# Side-chain substitutions in a minibinder against an Activator of Hsp90 ATPase homologue-like protein

The target was the Activator of Hsp90 ATPase homologue 1/2-like C-terminal domain-containing protein.

Target sequence: MAADPVERAIFGEITLTAGLDEVWAAWTTEEGVKSFFAPDCRIALEPDGPYEIYFNPDAPAGQRGGEGLRVLAFQPKKMLSFTWNAPPTLPEVRGQQTHVILRFYEVGAESTRVTLRHDGWGEGGQWDEAFEYFESAWNIVVLPRLRYRFKHGPVNWENPPDLTDG

Starting minibinder: NKNRKKKSTMKFKFKGKDYRIDSDLNGDVITHKLIDDKTGEVLLTKEQKVKSDKYLKQYQFQFIFFAVVELKRRAR

Predicted complex (target, then binder):
């Protein structure tokens, strides 16, 4: 059965044993992002500020991961939205942006729920490949690394965890 | 002309079959290969340029997503 072509989106959800301020900072500061998301980044939390995530910081410019990405909107400790793009290995669709919306819910003093929605997908060709890639990447690596960071401390990018929750 | 050499291998199962990813840094290029661990057949290869050997395992993790996409395609 084919997905609904105008409505397909990636969803993620995670509840962390951490306070709202710390979880917000993990997504909105360079140190926070480097602790779980990628080895390097360029982030300014301001209107149209950069939200660039360098999964491959050693690569030439244009090949480092999420480049040219921008903050779309935010409500402190409630919502963050930014643009996203396909990885460099999918050049036919990398020039077109998608968007991510994160929402943050304080469910206890040391318990925070984060939801993720990734929209803006085209269809066919490398769009399908990009969708499949990020459906796995958000839910199998990025969100589990966020849990790891709050349970065990920052990711060591020279020896990242195998993501089993022992 | 950097003389870097470093290797990382990751083994995994997909639908009951054994696969591995061999990631080889030679100089400033990493070559990632998805391999059927029983037959030795190379199923997917990707290369990337790097400036150090520091993040070989992180880059190998990123290749896993392309490997899983490829294996899902072959299973269809």
């Amino acid at each position: 059965m084919a997905a609904d072509p105008v409505e397909r989106a990636i969803f993620g959800e995670i509840t962390l044993t951490a306070g709202l301020d710390e979880v917000w900072a993990a997504w909105t500061t360079e140190e926070g992002v480097k602790s779980f998301f990628a080895p390097d980044c360029r982030i300014a939390l301001e209107p149209d500020g950069p939200y660039e995530i360098y999964f491959n910081p050693d690569a030439p410019a244009g090949q480092r991961g999420g480049e040219g990405l921008r903050v779309l909107a935010f409500q402190p400790k409630k919502m963050l939205s930014f643009t996203w793009n396909a990885p460099p290995t999918l050049p036919e669709v990398r020039g077109q942006q998608t968007h991510v919306i994160l929402r943050f819910y304080e469910v206890g003093a040391e318990s925070t729920r984060v939801t993720l929605r990734h929209d803006g997908w085209g269809e066919g060709g490398q769009w399908d490949e990009a969708f499949e890639y990020f459906e796995s990447a958000w839910n199998i690596v990025v969100l589990p690394r966020l849990r790891y960071r709050f349970k065990h401390g920052p990711v060591n990018w020279e020896n990242p965890p195998d993501l089993t929750d022992g | 002309n950097k003389n870097r050499k470093k290797k990382s291998t990751m083994k995994f199962k997909f639908k009951g079959k054994d696969y591995r990813i061999d990631s080889d840094l030679n100089g400033d290029v990493i070559t990632h290969k998805l391999i059927d661990d029983k037959t030795g057949e190379v199923l997917l290869t990707k290369e990337q340029k790097v400036k150090s050997d520091k993040y070989l395992k992180q880059y190998q993790f990123q290749f896993i997503f392309f490997a899983v996409v490829e294996l899902k395609r072959r299973a269809r």

All the structures and binding effects here were computed rather than measured, and only experiments could confirm them.

## The edges of the interface

Let us begin in the binder's fourth strand, with K49F. The lysine only grazed target residues D58, A59 and P60. Predicted binding was about the same, so the starting sequence remained our working design. The phenylalanine brushed D58 and A59 just as lightly, which suggests that this position lay too far out for a ring to bury much surface.

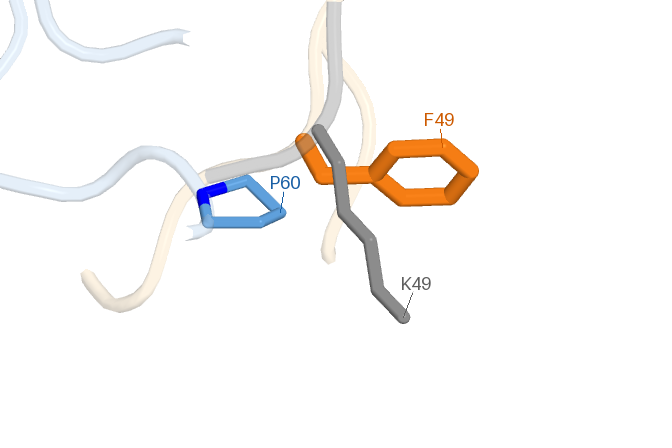
K49F beside target P60, with the old side chain in gray, the new one in orange and the target in blue. Each close-up shows one of several predicted models, with close polar atoms joined by dashes; the discussion ignores those that don't recur across predictions.

Near the end of the binder's helix, R73Y replaced an arginine that formed a salt bridge with target E129. Predicted binding was weaker, and the arginine stayed. The tyrosine could not be placed reliably in the model, so we cannot say what it touched. A likely cost was the loss of a positive charge beside an acidic stretch of target helix.

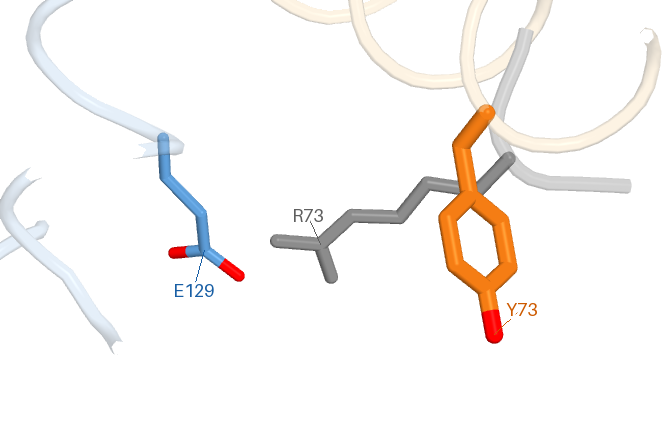
R73Y, shown with target E129.

R76Q also removed an arginine, this one at the binder's C-terminus, where it paired with target E132. The substitution was predicted to be tolerated, without a gain, and was not kept. The glutamine made no lasting contact, while binder Q62 picked up a hydrogen bond to target N56. Perhaps a salt bridge at a mobile chain end was worth little, or perhaps the new bond made up for it.

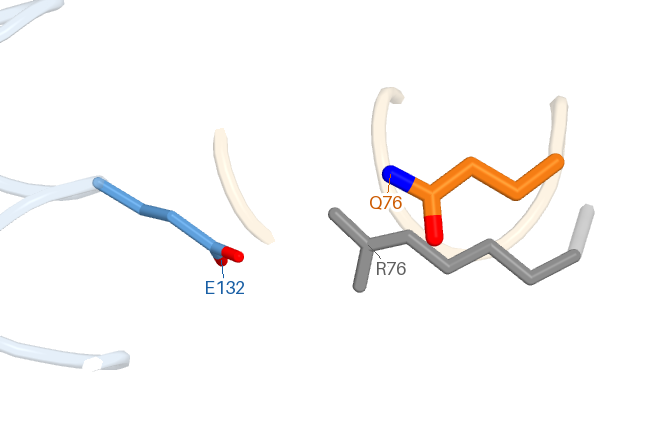
R76Q, shown with target E132.

## The helix and the target's C-terminal loop

Now we move back along the binder's helix to F61Q, where the phenylalanine rested against target P160. This substitution was predicted to boost binding, and it entered the working design. The glutamine still touched P160, but also reached target L163 and formed hydrogen bonds to target R145 and the backbone of P161. An amide can both donate and accept hydrogen bonds, so it probably satisfied polar groups that a phenyl ring could not.

The neighbors shifted too. Binder Q58 gained a hydrogen bond to the backbone of target F55, binder Y59 gained one to target D58, and binder I64 settled against target L163. Meanwhile, binder S52 lost its hydrogen bond to target D58, and binder F66 lost contact with target P87.

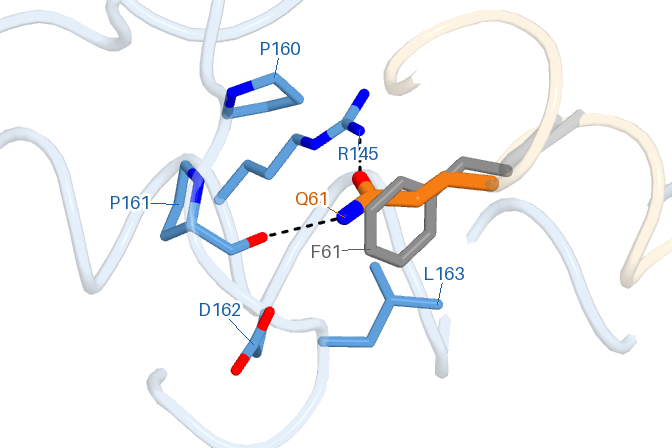
F61Q among target R145, P160, P161, D162 and L163.

One helical turn away, Q58L replaced a glutamine that lay against target W157 and hydrogen-bonded to target R145 and the backbone of F55. The variant was superior by the score and became the working design. Leucine gave up both bonds and packed against target P39 and W157. Binder Q62 took over the bond to the target F55 backbone, while binder Y55 lost its packing with target D58.

Why might that trade have paid? Proline and tryptophan offer nonpolar surfaces that suit leucine, and both polar partners of the old glutamine were served by binder Q61 and Q62.

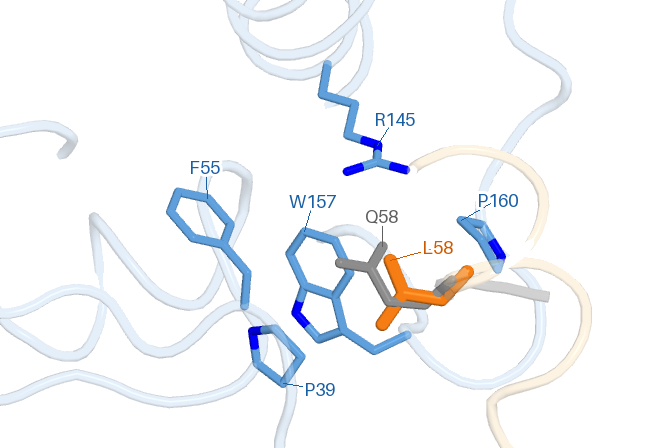
Q58L among target P39, F55, R145, W157 and P160.

Further along the helix, I64M exchanged the isoleucine touching target L163 for a longer, more flexible side chain. Predicted binding hardly moved, and the substitution was set aside. Methionine only skimmed L163, so its extra reach apparently found nothing useful.

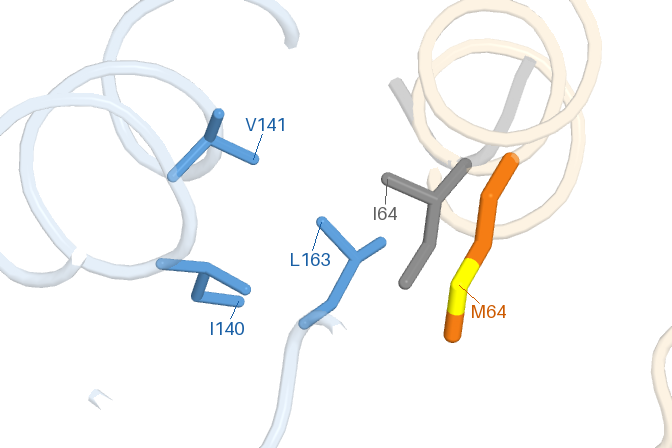
I64M near target I140, V141 and L163.

At the start of the helix, K57L removed a lysine that packed against target P160, hydrogen-bonded to its backbone and formed a salt bridge with target D162. The change was computed to be neutral, and the working design kept K57. The leucine touched target N159, binder L58 gained contact with target P160, and binder F66 lost contact with target Y133. Polar contacts at a surface compete with water, which may be why the lysine's were dispensable.

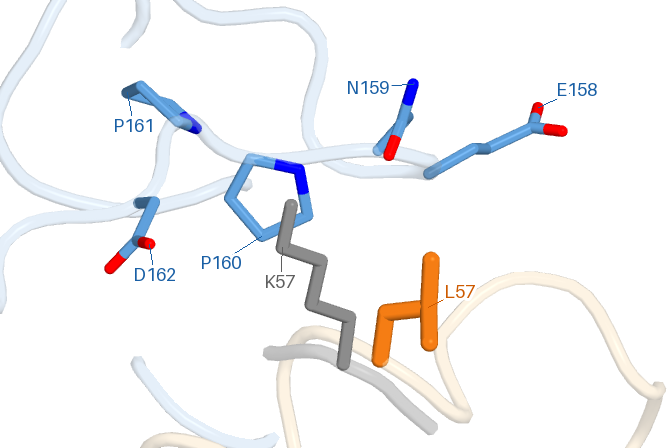
K57L alongside the target loop from E158 to D162.

## The strands and the loop before the helix

K11Q lay in the binder's first strand, where the lysine had no persistent contact with the target. The variant was level with the working design by the score and was not carried forward. The glutamine did not engage the target either, which probably explains the indifference.

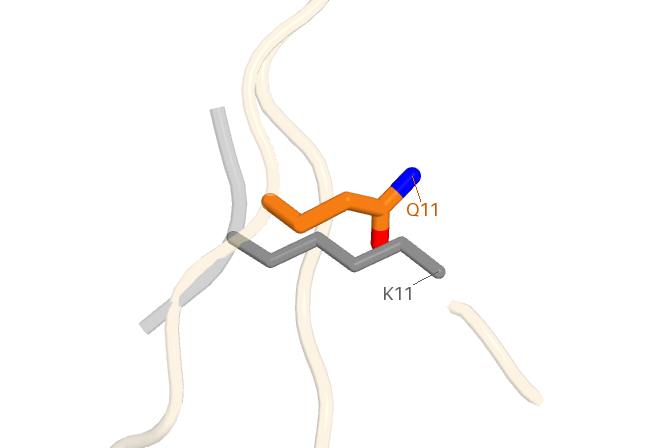
K11Q, with no target residue close enough to be drawn.

In the loop leading into the binder's helix, Y55V replaced a tyrosine that lay against target P57 and W157. This was predicted to be severely damaging, and the tyrosine was retained. Valine managed only a glancing contact with target D58. Notice that the effect spread: binder Y59 lost its hydrogen bonds to target N56 and D58, along with its packing on D58. The ring at position 55 seems to have both bridged two target loops and helped hold Y59 in place, and a short, branched side chain could apparently do neither.

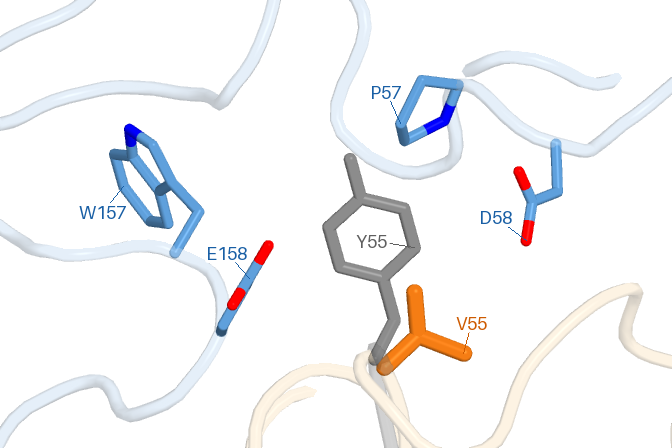
Y55V among target P57, D58, W157 and E158.

I30V shortened a residue in the binder's third strand that had no regular partner on the target. Predicted binding was essentially unchanged, as we might expect away from the interface, and I30 stayed. The valine likewise remained out of contact.

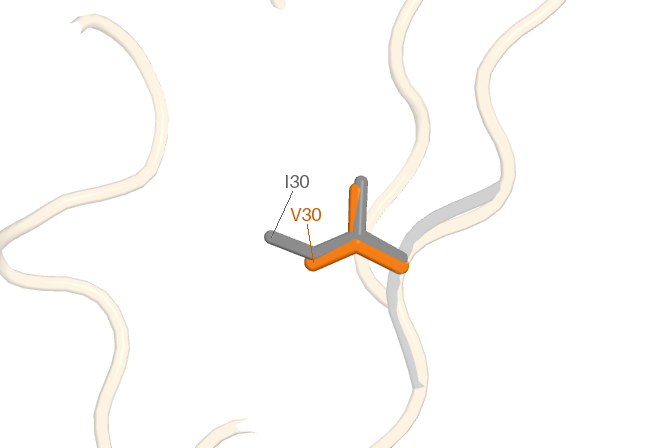
I30V, with no target residue near enough to appear.

## The middle of the helix and its surroundings

We return to binder position 64 with I64W, again replacing the isoleucine that touched target L163. The substitution was computed to be favorable and joined the working design. Tryptophan spread across target I140, L163 and T164. Elsewhere, binder F12 met target T164 and binder K72 hydrogen-bonded to target S136, although binder K57 lost its contacts with target P160 and D162. The broad, rigid ring probably spanned the space between the target's helix and its C-terminal loop better than isoleucine or methionine had.

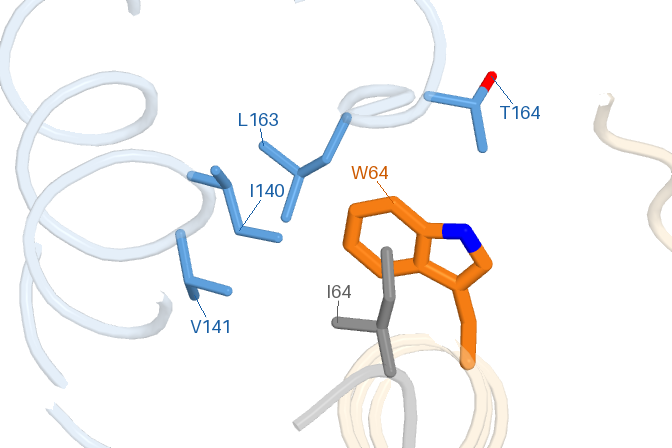
I64W among target I140, V141, L163 and T164.

Back in the binder's loop, Y55F removed just the hydroxyl from a tyrosine that now contacted target P39, P57 and W157. It was predicted to be tolerated but brought no advantage, so Y55 remained. The phenylalanine no longer reached P39, yet held on to P57 and W157. Set beside the valine result, this suggests that the ring mattered much more than the hydroxyl.

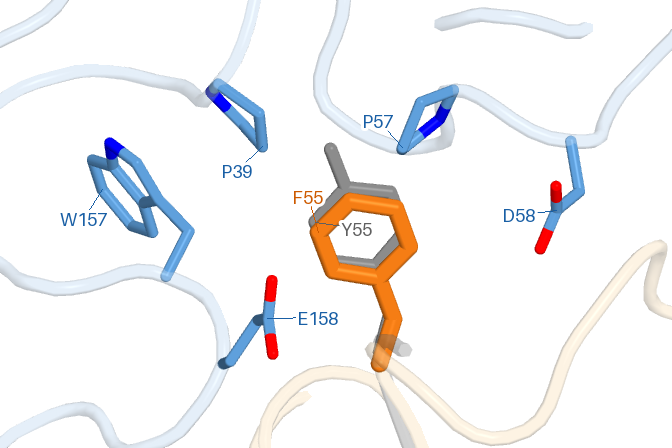
Y55F among target P39, P57, D58, W157 and E158.

K6M changed another lysine of the binder's first strand, also without a stable contact on the target. The score did not distinguish it from the working design, and it was left behind. Methionine found no partner either, so the interface presumably had little to respond to.

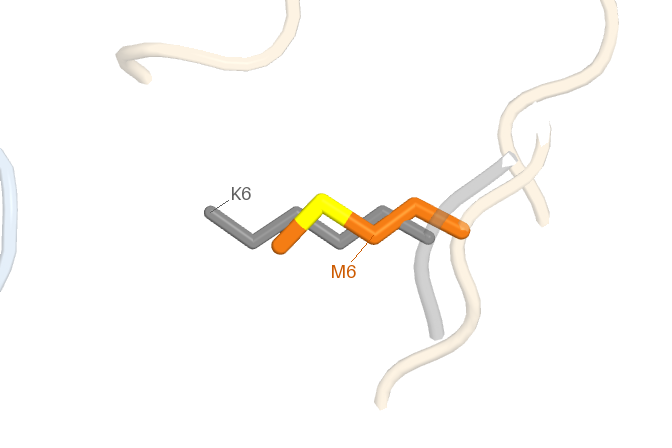
K6M, with no target residue within drawing range.

On the binder's helix, V68I enlarged a valine that lightly brushed target I140. Predicted binding was about as strong as before, and valine was kept. The isoleucine made no consistent target contact, and binder F12 lost touch with target T164. An extra carbon here evidently bought no additional packing.

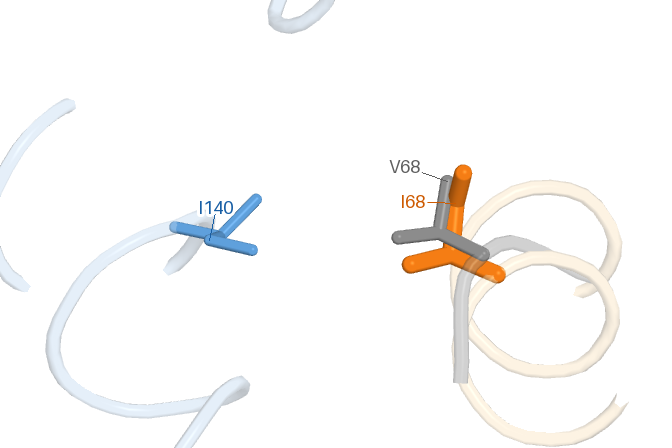
V68I, shown with target I140.

F65V put a smaller side chain in the middle of the binder's helix, where phenylalanine contacted target Y133, S136, A137, I140 and V141. Predicted binding was stronger, and this variant became the working design. Valine kept Y133, A137 and I140, while binder W64 took up the contact with target V141. Binder K57 regained target P160, and binder Y55 traded target P39 for E158.

The valine's own contacts do not explain the gain. One possibility is that phenylalanine was too bulky against the target helix, and that a compact side chain let its neighbors seat better.

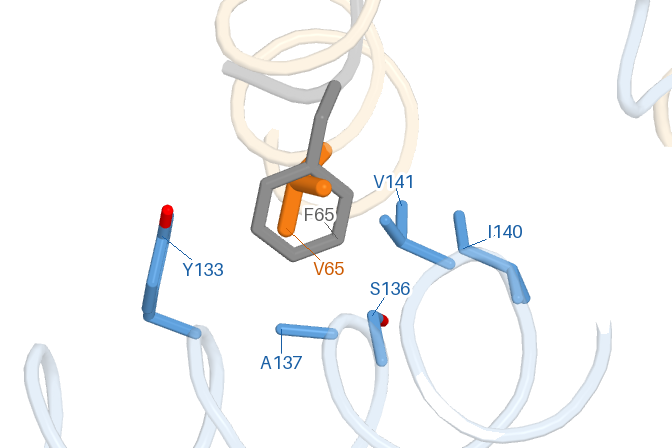
F65V facing target Y133, S136, A137, I140 and V141.

## The aromatic contacts

Y55S put a small polar residue in place of the binder tyrosine, which at this stage touched target P57, W157 and E158. The substitution was predicted to diminish binding and was not adopted. Serine scarcely reached W157. Binder Y59 lost its packing on target P57 and its hydrogen bonds to target N56 and the D58 backbone, though binder Q62 gained a bond to N56. As with valine, removing the ring disturbed Y59, which supports the idea that these two binder tyrosines worked as a pair.

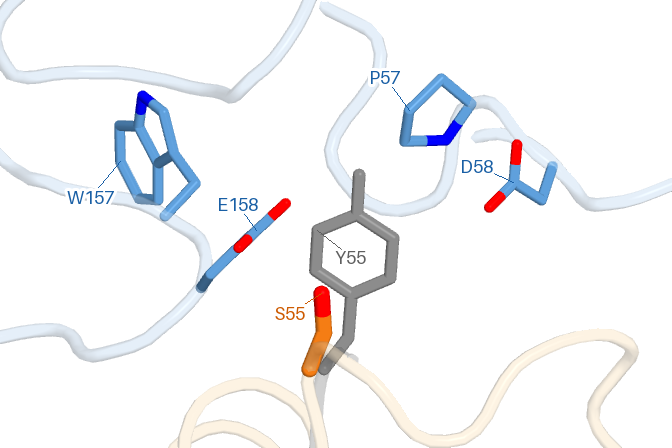
Y55S among target P57, D58, W157 and E158.

W64Y exchanged one aromatic side chain for another, where the binder's tryptophan covered target I140, V141, L163 and T164. The two designs were comparable by the score, and tryptophan stayed. Tyrosine preserved those contacts apart from V141, and binder K57 recovered its salt bridge with target D162. Either ring seemed broad enough to link the target's helix and loop.

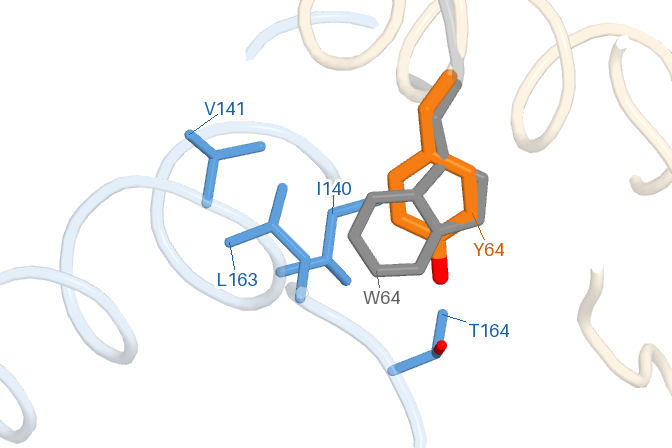
W64Y among target I140, V141, L163 and T164.

F66W enlarged a ring on the binder's helix that leaned on target Y133. The computed effect was negligible, so the working design kept F66. Tryptophan retained Y133 and also reached target P87 and L90. The contacts do not tell us why that wider footprint brought no benefit.

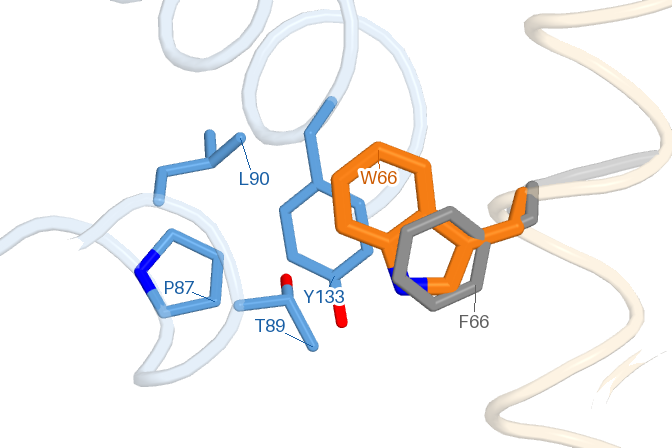
F66W among target P87, T89, L90 and Y133.

## The interface as a whole

The best design overall carried F61Q, Q58L, I64W and F65V, all in the binder's helix. Its predicted binding was far stronger than that of the start, and its interface was modelled with confidence.

Final sequence: NKNRKKKSTMKFKFKGKDYRIDSDLNGDVITHKLIDDKTGEVLLTKEQKVKSDKYLKLYQQQFWVFAVVELKRRAR

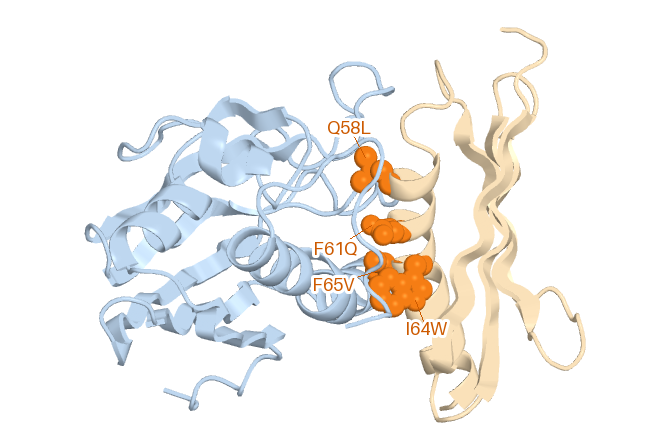
The whole final complex, with the target in pale blue, the binder in pale orange and the side chains that differ from the start as orange spheres.

So what did this target want from a binder? The predictions favored an interface carried by the helix and the loop just before it. They preferred an aromatic ring at binder position 55, tyrosine or phenylalanine, against target P57 and W157, with binder Y59 nearby bonding to target N56 and D58. Leucine suited position 58, next to target W157, whereas position 61 did better with a glutamine that could hydrogen-bond to target R145 and the P161 backbone. Position 64 favored a broad ring, tryptophan or tyrosine, between target I140 and L163, and position 65 favored a compact valine against the target helix. At position 73, arginine was preferred to tyrosine, pairing with target E129 at the start and E132 in the final model.

The changes to avoid, by these predictions, were a small side chain at binder position 55 and the exchange of R73 for an uncharged ring. Substitutions in the strands made little difference, and a longer list of contacts was no guarantee of stronger predicted binding. The favored side chains were those whose size and polarity appeared to match the patch of target in front of them.